Redesigning an antibody Fv against a flatworm TED_complement domain, one step at a time

The target is a TED_complement domain-containing protein from a flatworm (Platyhelminthes), possibly just one domain of it. The binder is an antibody Fv, a paired VH and VL, with each chain numbered sequentially from its first residue.

Target sequence: MGALSNLLYAMGNLEFSDSQRQASLALEYLCRTYPLVDEVVSESMGPVLHEEFIKNPDSHYLQMTPLQADILVSNKVNYTGGGWFTCFHQ

Starting binder: VH: QVQLQESGPGLVKPSETLSLTCTVSGGSIKIHERTWIRQPPGKGLEWIGYIMSHGRTEYNPSLKSRVTISVDTSKSQFSLKLSSVTAADTAVYYCATRERLSDDIFDSRFVWGHGTTVTVSS VL: DIQMTQSPSSVSASVGDRVTITCRASQGIGIDLAWYQQKPGKAPKLLIYAADNLESGVPSRFSGSGSGTDFTLTISSLQPEDFATYYCQQSIFKEITFGQGTKVEIK

Predicted starting complex, target first:
Amino acid sequence: MGALSNLLYAMGNLEFSDSQRQASLALEYLCRTYPLVDEVVSESMGPVLHEEFIKNPDSHYLQMTPLQADILVSNKVNYTGGGWFTCFHQ
Amino acid sequence: QVQLQESGPGLVKPSETLSLTCTVSGGSIKIHERTWIRQPPGKGLEWIGYIMSHGRTEYNPSLKSRVTISVDTSKSQFSLKLSSVTAADTAVYYCATRERLSDDIFDSRFVWGHGTTVTVSS
Amino acid sequence: DIQMTQSPSSVSASVGDRVTITCRASQGIGIDLAWYQQKPGKAPKLLIYAADNLESGVPSRFSGSGSGTDFTLTISSLQPEDFATYYCQQSIFKEITFGQGTKVEIK
Repeated sequence: MGALSNLLYAMGNLEFSDSQRQASLALEYLCRTYPLVDEVVSESMGPVLHEEFIKNPDSHYLQMTPLQADILVSNKVNYTGGGWFTCFHQ
Repeated sequence: QVQLQESGPGLVKPSETLSLTCTVSGGSIKIHERTWIRQPPGKGLEWIGYIMSHGRTEYNPSLKSRVTISVDTSKSQFSLKLSSVTAADTAVYYCATRERLSDDIFDSRFVWGHGTTVTVSS
Repeated sequence: DIQMTQSPSSVSASVGDRVTITCRASQGIGIDLAWYQQKPGKAPKLLIYAADNLESGVPSRFSGSGSGTDFTLTISSLQPEDFATYYCQQSIFKEITFGQGTKVEIK
């Protein structure tokens, strides 16, 4: 599957908060850098969660509700984009 | 199939506000960047800006202080306002939108309107 | 911001020639690259989207290739109706950016 789906899943995985943090920071970067990604992510998670995570990407995951987590782990985002994901991982 | 049509005055006086509307028909919920592009006579294509479904706007930095793009979802329309125009703003103005063909975001392309000429002249 | 550089700026060619136009992005854009044809007084016409997908109704002599930063539009056998200006476009980043255009002229 695609990198966006994996990041959304990781952000919603309440068991591993370090992974949630890294996914949140990565998603915030992608949303700010790529408006099409931003819209797709907003569509997937809903406007309330999107606004909250964008405002505080380094901390919002600490306050994430089980419902919000479920939305993220059950996402159906399809993304096949190219080398920028590789560059992000360095 | 998404179709777009520009409308608005073809003549605008210097220092006034250029105002155009794009009407979207045949559209679906799979359209994204609701976009304005212009082409001055004999020159290349210049992106003006767009508005996304969730309200985010992005504008060309060279025009940003003078541009407002808005959407009226009840009329399937989006609009351009460009303030304080000069002769340099004379151009053909196009609206366009990205239409997604599947759940893959790269399986998409822009659909363009027909273009409308706007002349800035006393 | 992203710069899209087309090469060459113009080309003089004869009917039947193979014409190649390149477009280079200043940073990676994946495959989100479109090619347009524009004739004087007309709106741009989409030829290729997502780097290599031919738009419906476009003749098969047009093809696109590339990913990342380097992209190519090829006209395998130039026809009289192909004399036009060609533009590439990226649209994955905040700004939508067009190449400066390549004018294909009759020799």

The structures and the binding outcomes described here all come from computer prediction; none was measured in a laboratory.

The site combines a helical stretch with nearby loops. On the target, C31 to E43 supplies a greasy patch around P35, L36 and V40, next to an acidic one made by D38, E39 and E43. Beside these lie Y34, the loop residues N78 to G83, and the W84 to C87 segment. In the starting model, VH H32, S53 and H54 reach the acidic residues, while R56 forms a salt bridge with D38. VH Y50 and M52 rest on P35, and R98 and I105 on L36. The CDR-H3 residues D104 and F106 meet T80 and Y79, and VL I92 and F93 cover Y34. Each step below alters the working design, meaning the best binder so far, and is compared with it.

The first step was S53Y in CDR-H2 of VH. In this binder, the substitution was predicted to leave binding about the same, so S53 stayed. The serine had bonded to target E39 through both its backbone and its side chain. Tyrosine kept only the backbone bond, while D104 gained one to the backbone of T80. These small changes may have offset each other.

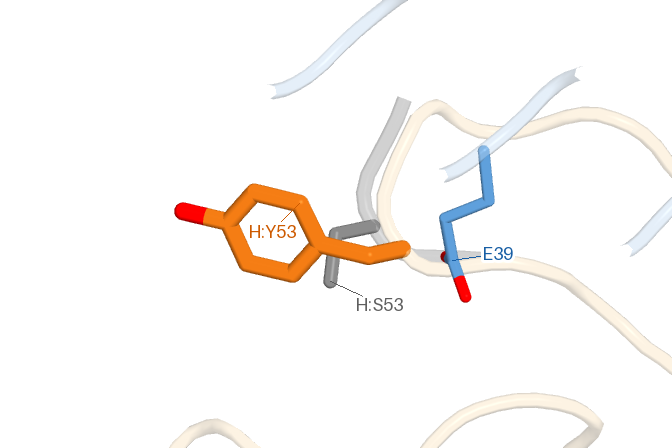
VH S53Y beside target residue E39, with the old side chain in gray, the new one in orange and the target in blue. Here and below, any dashes link polar atoms that lie close in one sampled model; only those that persist from model to model count as bonds in the text.

The second step joined I31V and H54Y in VH with F93V in VL. Carrying all three, the binder was predicted to bind worse than the working design, and they were dropped. H54 had hydrogen-bonded to D38 and touched E39 and S42, and F93 had covered T33 and Y34; none of the three replacements was placed reliably. Valine is smaller than phenylalanine and lacks its aromatic ring, which may have cost contact, but the step cannot separate the three effects.

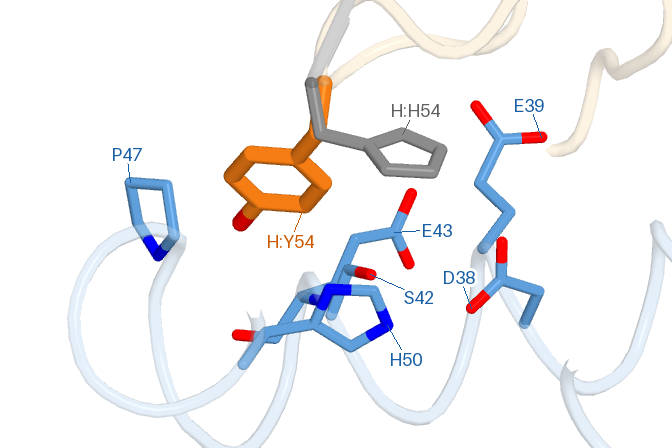
VH H54Y with target residues D38, E39, S42, E43, P47 and H50.

Next came I92L in CDR-L3 of VL. The variant was compared with the working design and its predicted binding was judged better, so L92 was carried forward. Isoleucine had touched only Y34; leucine touched Y34 and C87. Both side chains are greasy and similar in size, so the likely benefit is leucine's different branching, which seems to suit this pocket. Some VH contacts with L36, P35 and E39 were lost in the same model, so the gain was not uniform.

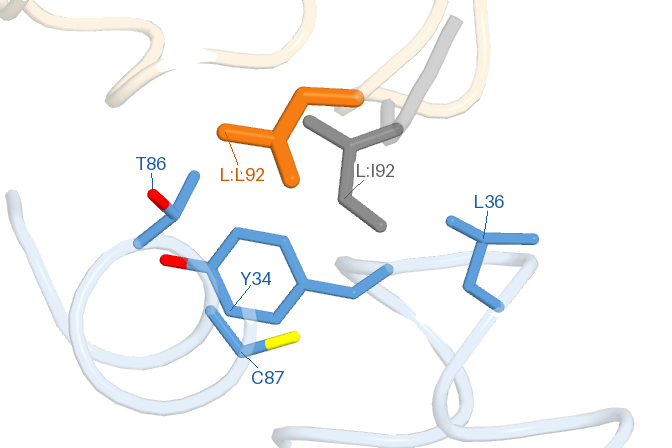
VL I92L with target residues Y34, L36, T86 and C87.

The fourth step made three VH substitutions, S53N + D104N + F106M. Binding was predicted to increase with the trio, and all three joined the working design. N53 kept both of serine's bonds to E39 and added side-chain packing. N104 still bonded to T80 but lost its link to that residue's backbone. M106 held L36 and Y79 and also reached W84. A flexible methionine may fit this greasy surface well, though the step does not show which substitution mattered.

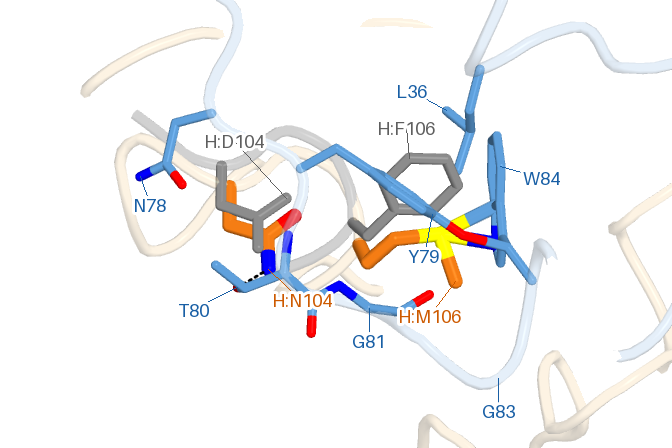
VH F106M and D104N with target residues L36, N78, Y79, T80, G81, G83 and W84.

The fifth step combined N53S + N104D in VH with F93Y in VL. What the trio did to predicted binding, relative to the working design, was reduce it sharply, and it was rejected. Yet S53 kept both bonds to E39, D104 bonded to T80 and its backbone, and Y93 covered T33 and Y34 just as phenylalanine had. The only contact lost at the altered positions was N53's packing on E39. That seems too little to account for so large a drop, which the contacts leave unexplained.

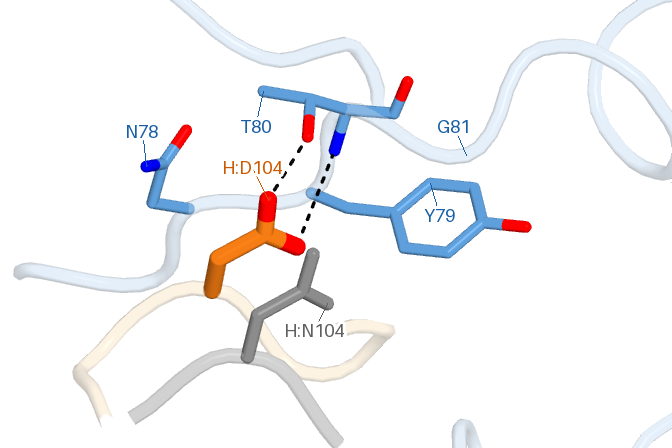
VH N104D with target residues N78, Y79, T80 and G81.

The sixth step paired Y50F in CDR-H2 with S108R in CDR-H3, both in VH. With the pair, predicted binding weakened, and the working design kept Y50 and S108. F50 still rested on P35, and R108 gained contact with L36. However, R98 lost its own contact with L36, and N53 lost its backbone bond to E39. The bulky arginine may have disturbed its neighbors, although the effect of Y50F was not isolated.

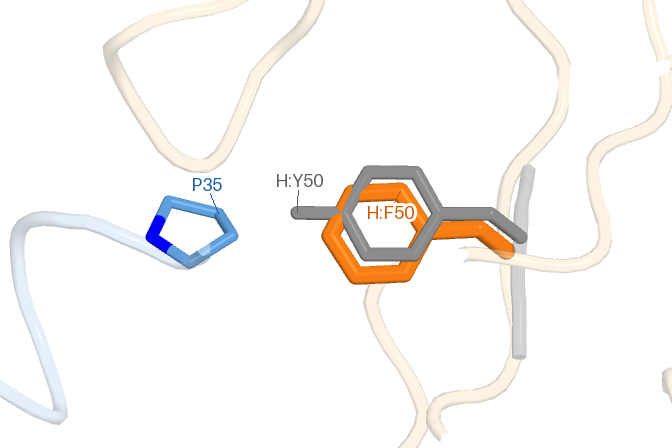
VH Y50F beside target residue P35.

The seventh step was E33L in CDR-H1 of VH. In this binder, the substitution was predicted to boost binding, and L33 was carried forward. The glutamate had made only slight contact with P35, L36 and E39. Leucine packed firmly against P35 and L36, a sensible exchange of a charged side chain for a greasy one on a greasy patch. Elsewhere, D103 gained a hydrogen bond to N78, while VL L92 lost its contact with W84.

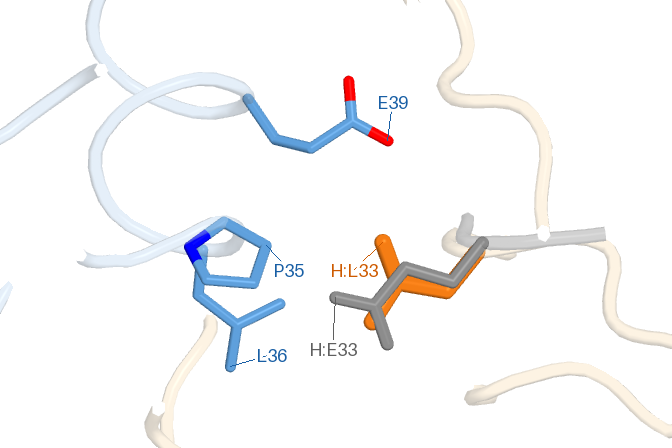
VH E33L with target residues P35, L36 and E39.

The eighth step combined L33I + M52R + N53K in VH. Carrying them, the binder was predicted to bind far worse than the working design, and all three were discarded. R52 did gain a salt bridge with D38 and bonds to the backbone of C31 and R32. Against that, I33 and K53 held no steady contact, so L33's packing and N53's backbone bond to E39 were gone. K30's salt bridge with E43 and H32's bond to E39 also disappeared. The new charge pair apparently did not repay these losses.

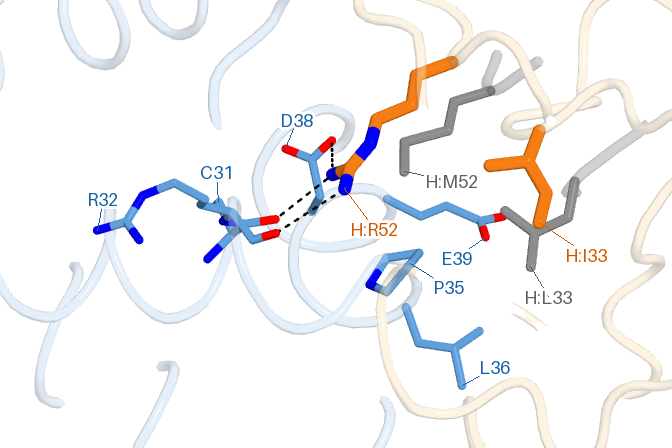
VH M52R and L33I with target residues C31, R32, P35, L36, D38 and E39.

The ninth step tried F93Y in VL on its own. Compared with the working design, the variant's predicted binding was judged better, and Y93 was kept. Both aromatic rings covered T33 and Y34, so the listed contacts do not explain the gain. Tyrosine adds a polar hydroxyl, which may be tolerated at the edge of this contact. The same substitution had been part of the failed fifth step, so here, at least, it was not harmful in itself.

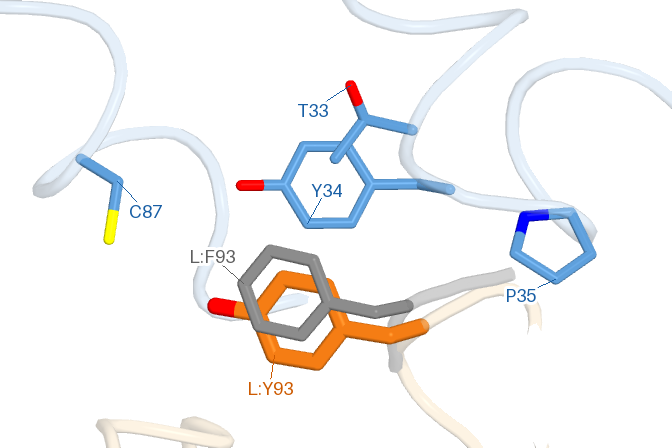
VL F93Y with target residues T33, Y34, P35 and C87.

The tenth step was L92N in VL. Binding was predicted to decrease greatly with this substitution, and L92 was retained. Leucine had touched Y34 and G82; asparagine kept only Y34. A polar side chain probably suits this largely greasy pocket poorly.

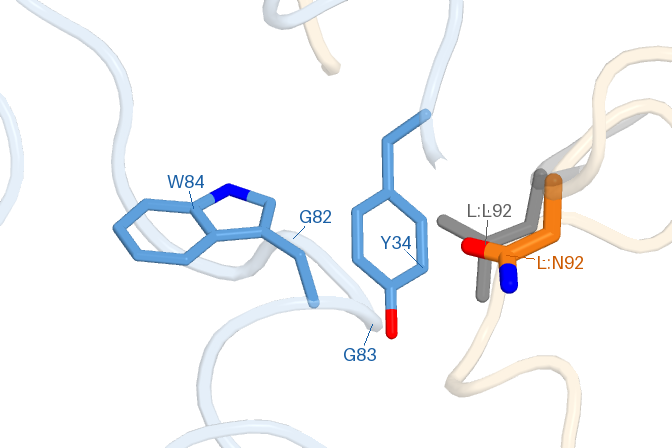
VL L92N with target residues Y34, G82, G83 and W84.

The eleventh step was H54S in CDR-H2 of VH. What it did to predicted binding, relative to the working design, was reduce it severely, so H54 remained. The histidine had hydrogen-bonded to D38 and packed on S42 and H50. Serine could not be placed with confidence, and it is probably too small to replace all of those contacts.

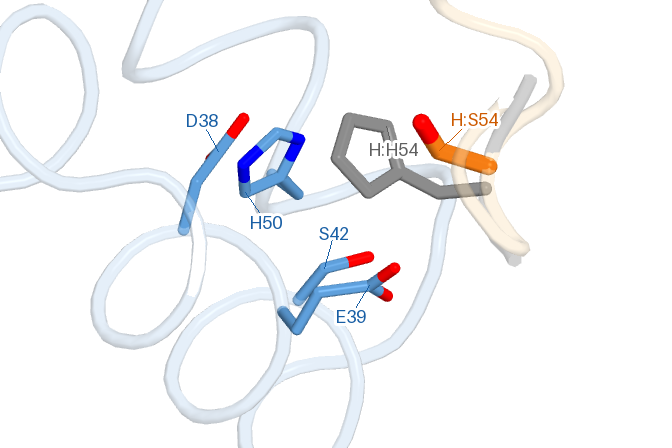
VH H54S laid onto the earlier design's pose, with target residues D38, E39, S42 and H50.

The twelfth step was Y93R in VL. With this substitution, predicted binding weakened greatly, and Y93 stayed. The tyrosine had packed on T33 and Y34, whereas the arginine had no dependable position. Losing the aromatic ring is the likeliest cost, since a long charged chain is a poor substitute for it.

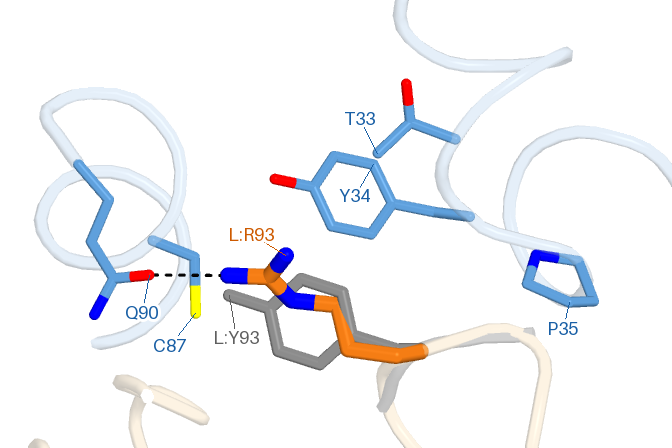
VL Y93R with target residues T33, Y34, P35, C87 and Q90.

The thirteenth step joined H32D + Y50D in VH with K94Q in VL. In this binder, the three together were predicted to reduce binding drastically, and none was kept. H32 had packed on E39, Y50 on P35, and K94 had lightly touched R32, T33 and P35; all three replacements were poorly placed. Two new negative charges near an acidic stretch of the target would be expected to cause repulsion, though the separate contributions are unknown.

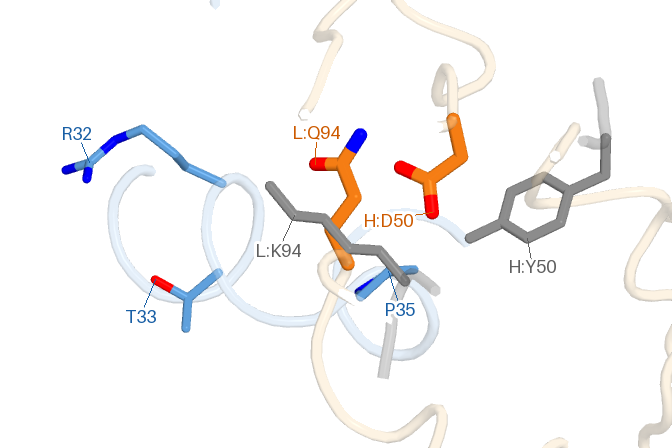
VL K94Q and VH Y50D with target residues R32, T33 and P35.

The fourteenth step paired N104D and M106G in CDR-H3 of VH. Carrying both, the binder was predicted to bind better than the working design, and both were adopted. D104 bonded to T80 and its backbone and also packed on N78 and Y79. G106 gave up nearly all of methionine's broad contact, yet VL L92 gained G83, W84 and C87. Removing a bulky side chain may have let its neighbors settle closer, but the pair was not separated.

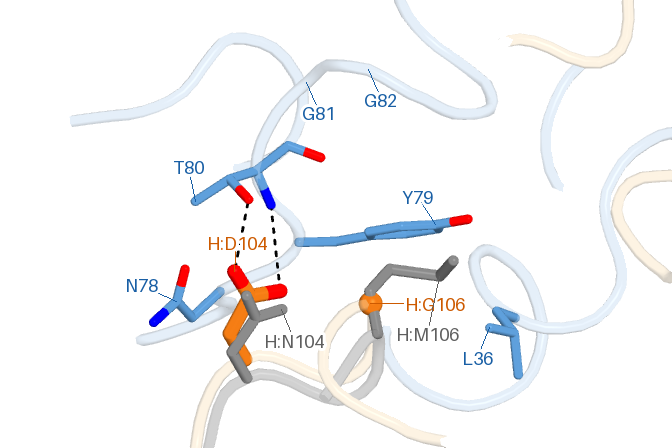
VH N104D and M106G with target residues L36, N78, Y79, T80, G81 and G82.

The fifteenth step was Y93F in VL, undoing the earlier change. The variant was compared with the working design and its predicted binding was judged about equivalent, so Y93 stayed. Phenylalanine still covered T33 and Y34. VL I31 gained contact with G81 while L92 lost C87. The shared aromatic ring probably matters more here than the hydroxyl.

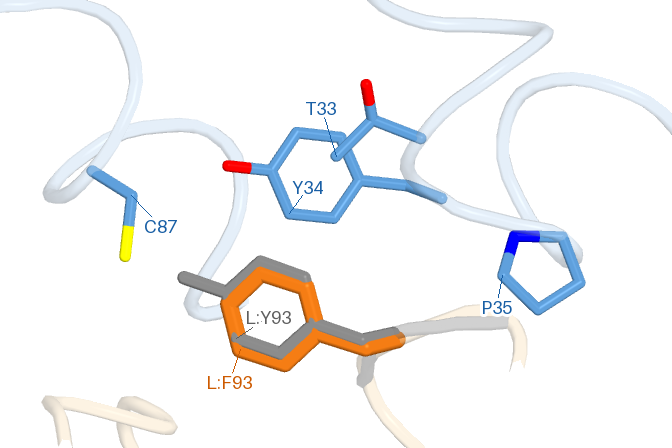
VL Y93F with target residues T33, Y34, P35 and C87.

The sixteenth step was G30Q in CDR-L1 of VL. Binding was predicted to show roughly no change, and G30 was kept. Glutamine packed on W84, but H32 lost its bond to E39, and L92 lost G83 and C87. The new contact may simply have been balanced by those losses.

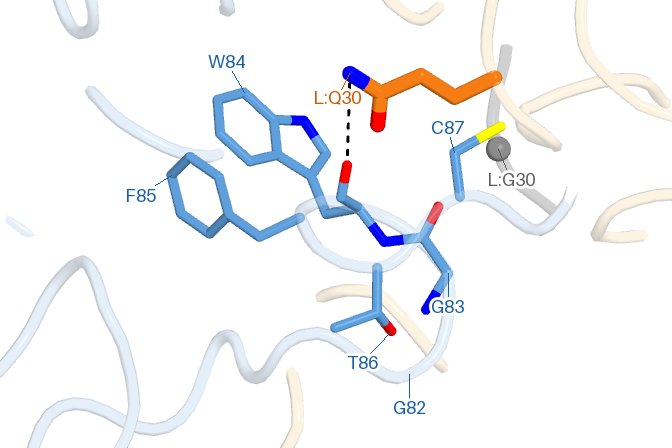
VL G30Q with target residues G82, G83, W84, F85, T86 and C87.

The seventeenth step was R98L in CDR-H3 of VH. What it did to predicted binding, relative to the working design, was reduce it severely, so R98 stayed. Both side chains packed on L36, so the contacts do not explain the fall. Losing a positive charge near an acidic surface may have contributed.

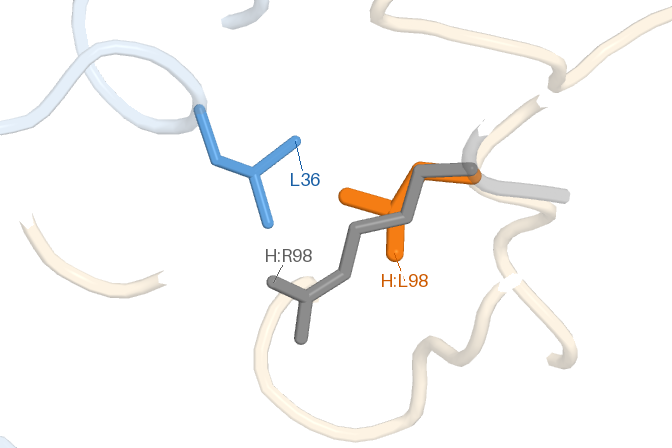
VH R98L beside target residue L36.

The overall best is therefore the design from the fourteenth step. It differs from the start by E33L, S53N and F106G in VH and by I92L and F93Y in VL, and is predicted to bind far better than the starting binder.

Final binder: VH: QVQLQESGPGLVKPSETLSLTCTVSGGSIKIHLRTWIRQPPGKGLEWIGYIMNHGRTEYNPSLKSRVTISVDTSKSQFSLKLSSVTAADTAVYYCATRERLSDDIGDSRFVWGHGTTVTVSS VL: DIQMTQSPSSVSASVGDRVTITCRASQGIGIDLAWYQQKPGKAPKLLIYAADNLESGVPSRFSGSGSGTDFTLTISSLQPEDFATYYCQQSLYKEITFGQGTKVEIK

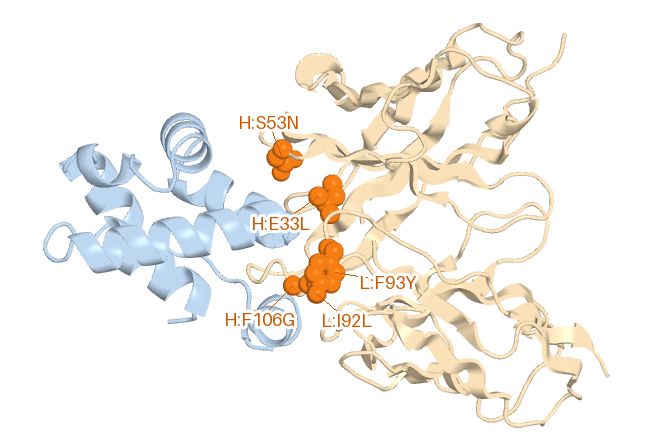
The whole final complex, with the target in pale blue, the binder in pale orange and the side chains that differ from the start as orange spheres.

For this target, the predictions favor a greasy residue at VH 33 against P35 and L36, with leucine the best supported. At VL 92 they favor leucine over isoleucine, and clearly over polar asparagine. VL 93 wants an aromatic ring: tyrosine and phenylalanine both serve, while arginine fails. On the acidic side, the predictions favor keeping histidine at VH 54 and the contacts of H32, R56 and K30 with D38, E39 and E43. Arginine at VH 98 also looks important, for reasons the contacts do not settle.

Other lessons are less certain because substitutions came together. Asparagine at VH 53 and glycine at VH 106 belong to the best design, but neither was tested alone. At VH 104, both aspartate and asparagine appeared in improved designs, so a small polar residue facing T80 seems suitable. The predictions advise against acidic residues at VH 32 and 50, and against trading the M52 and N53 contacts for extra positive charge, though those warnings also rest on combined changes.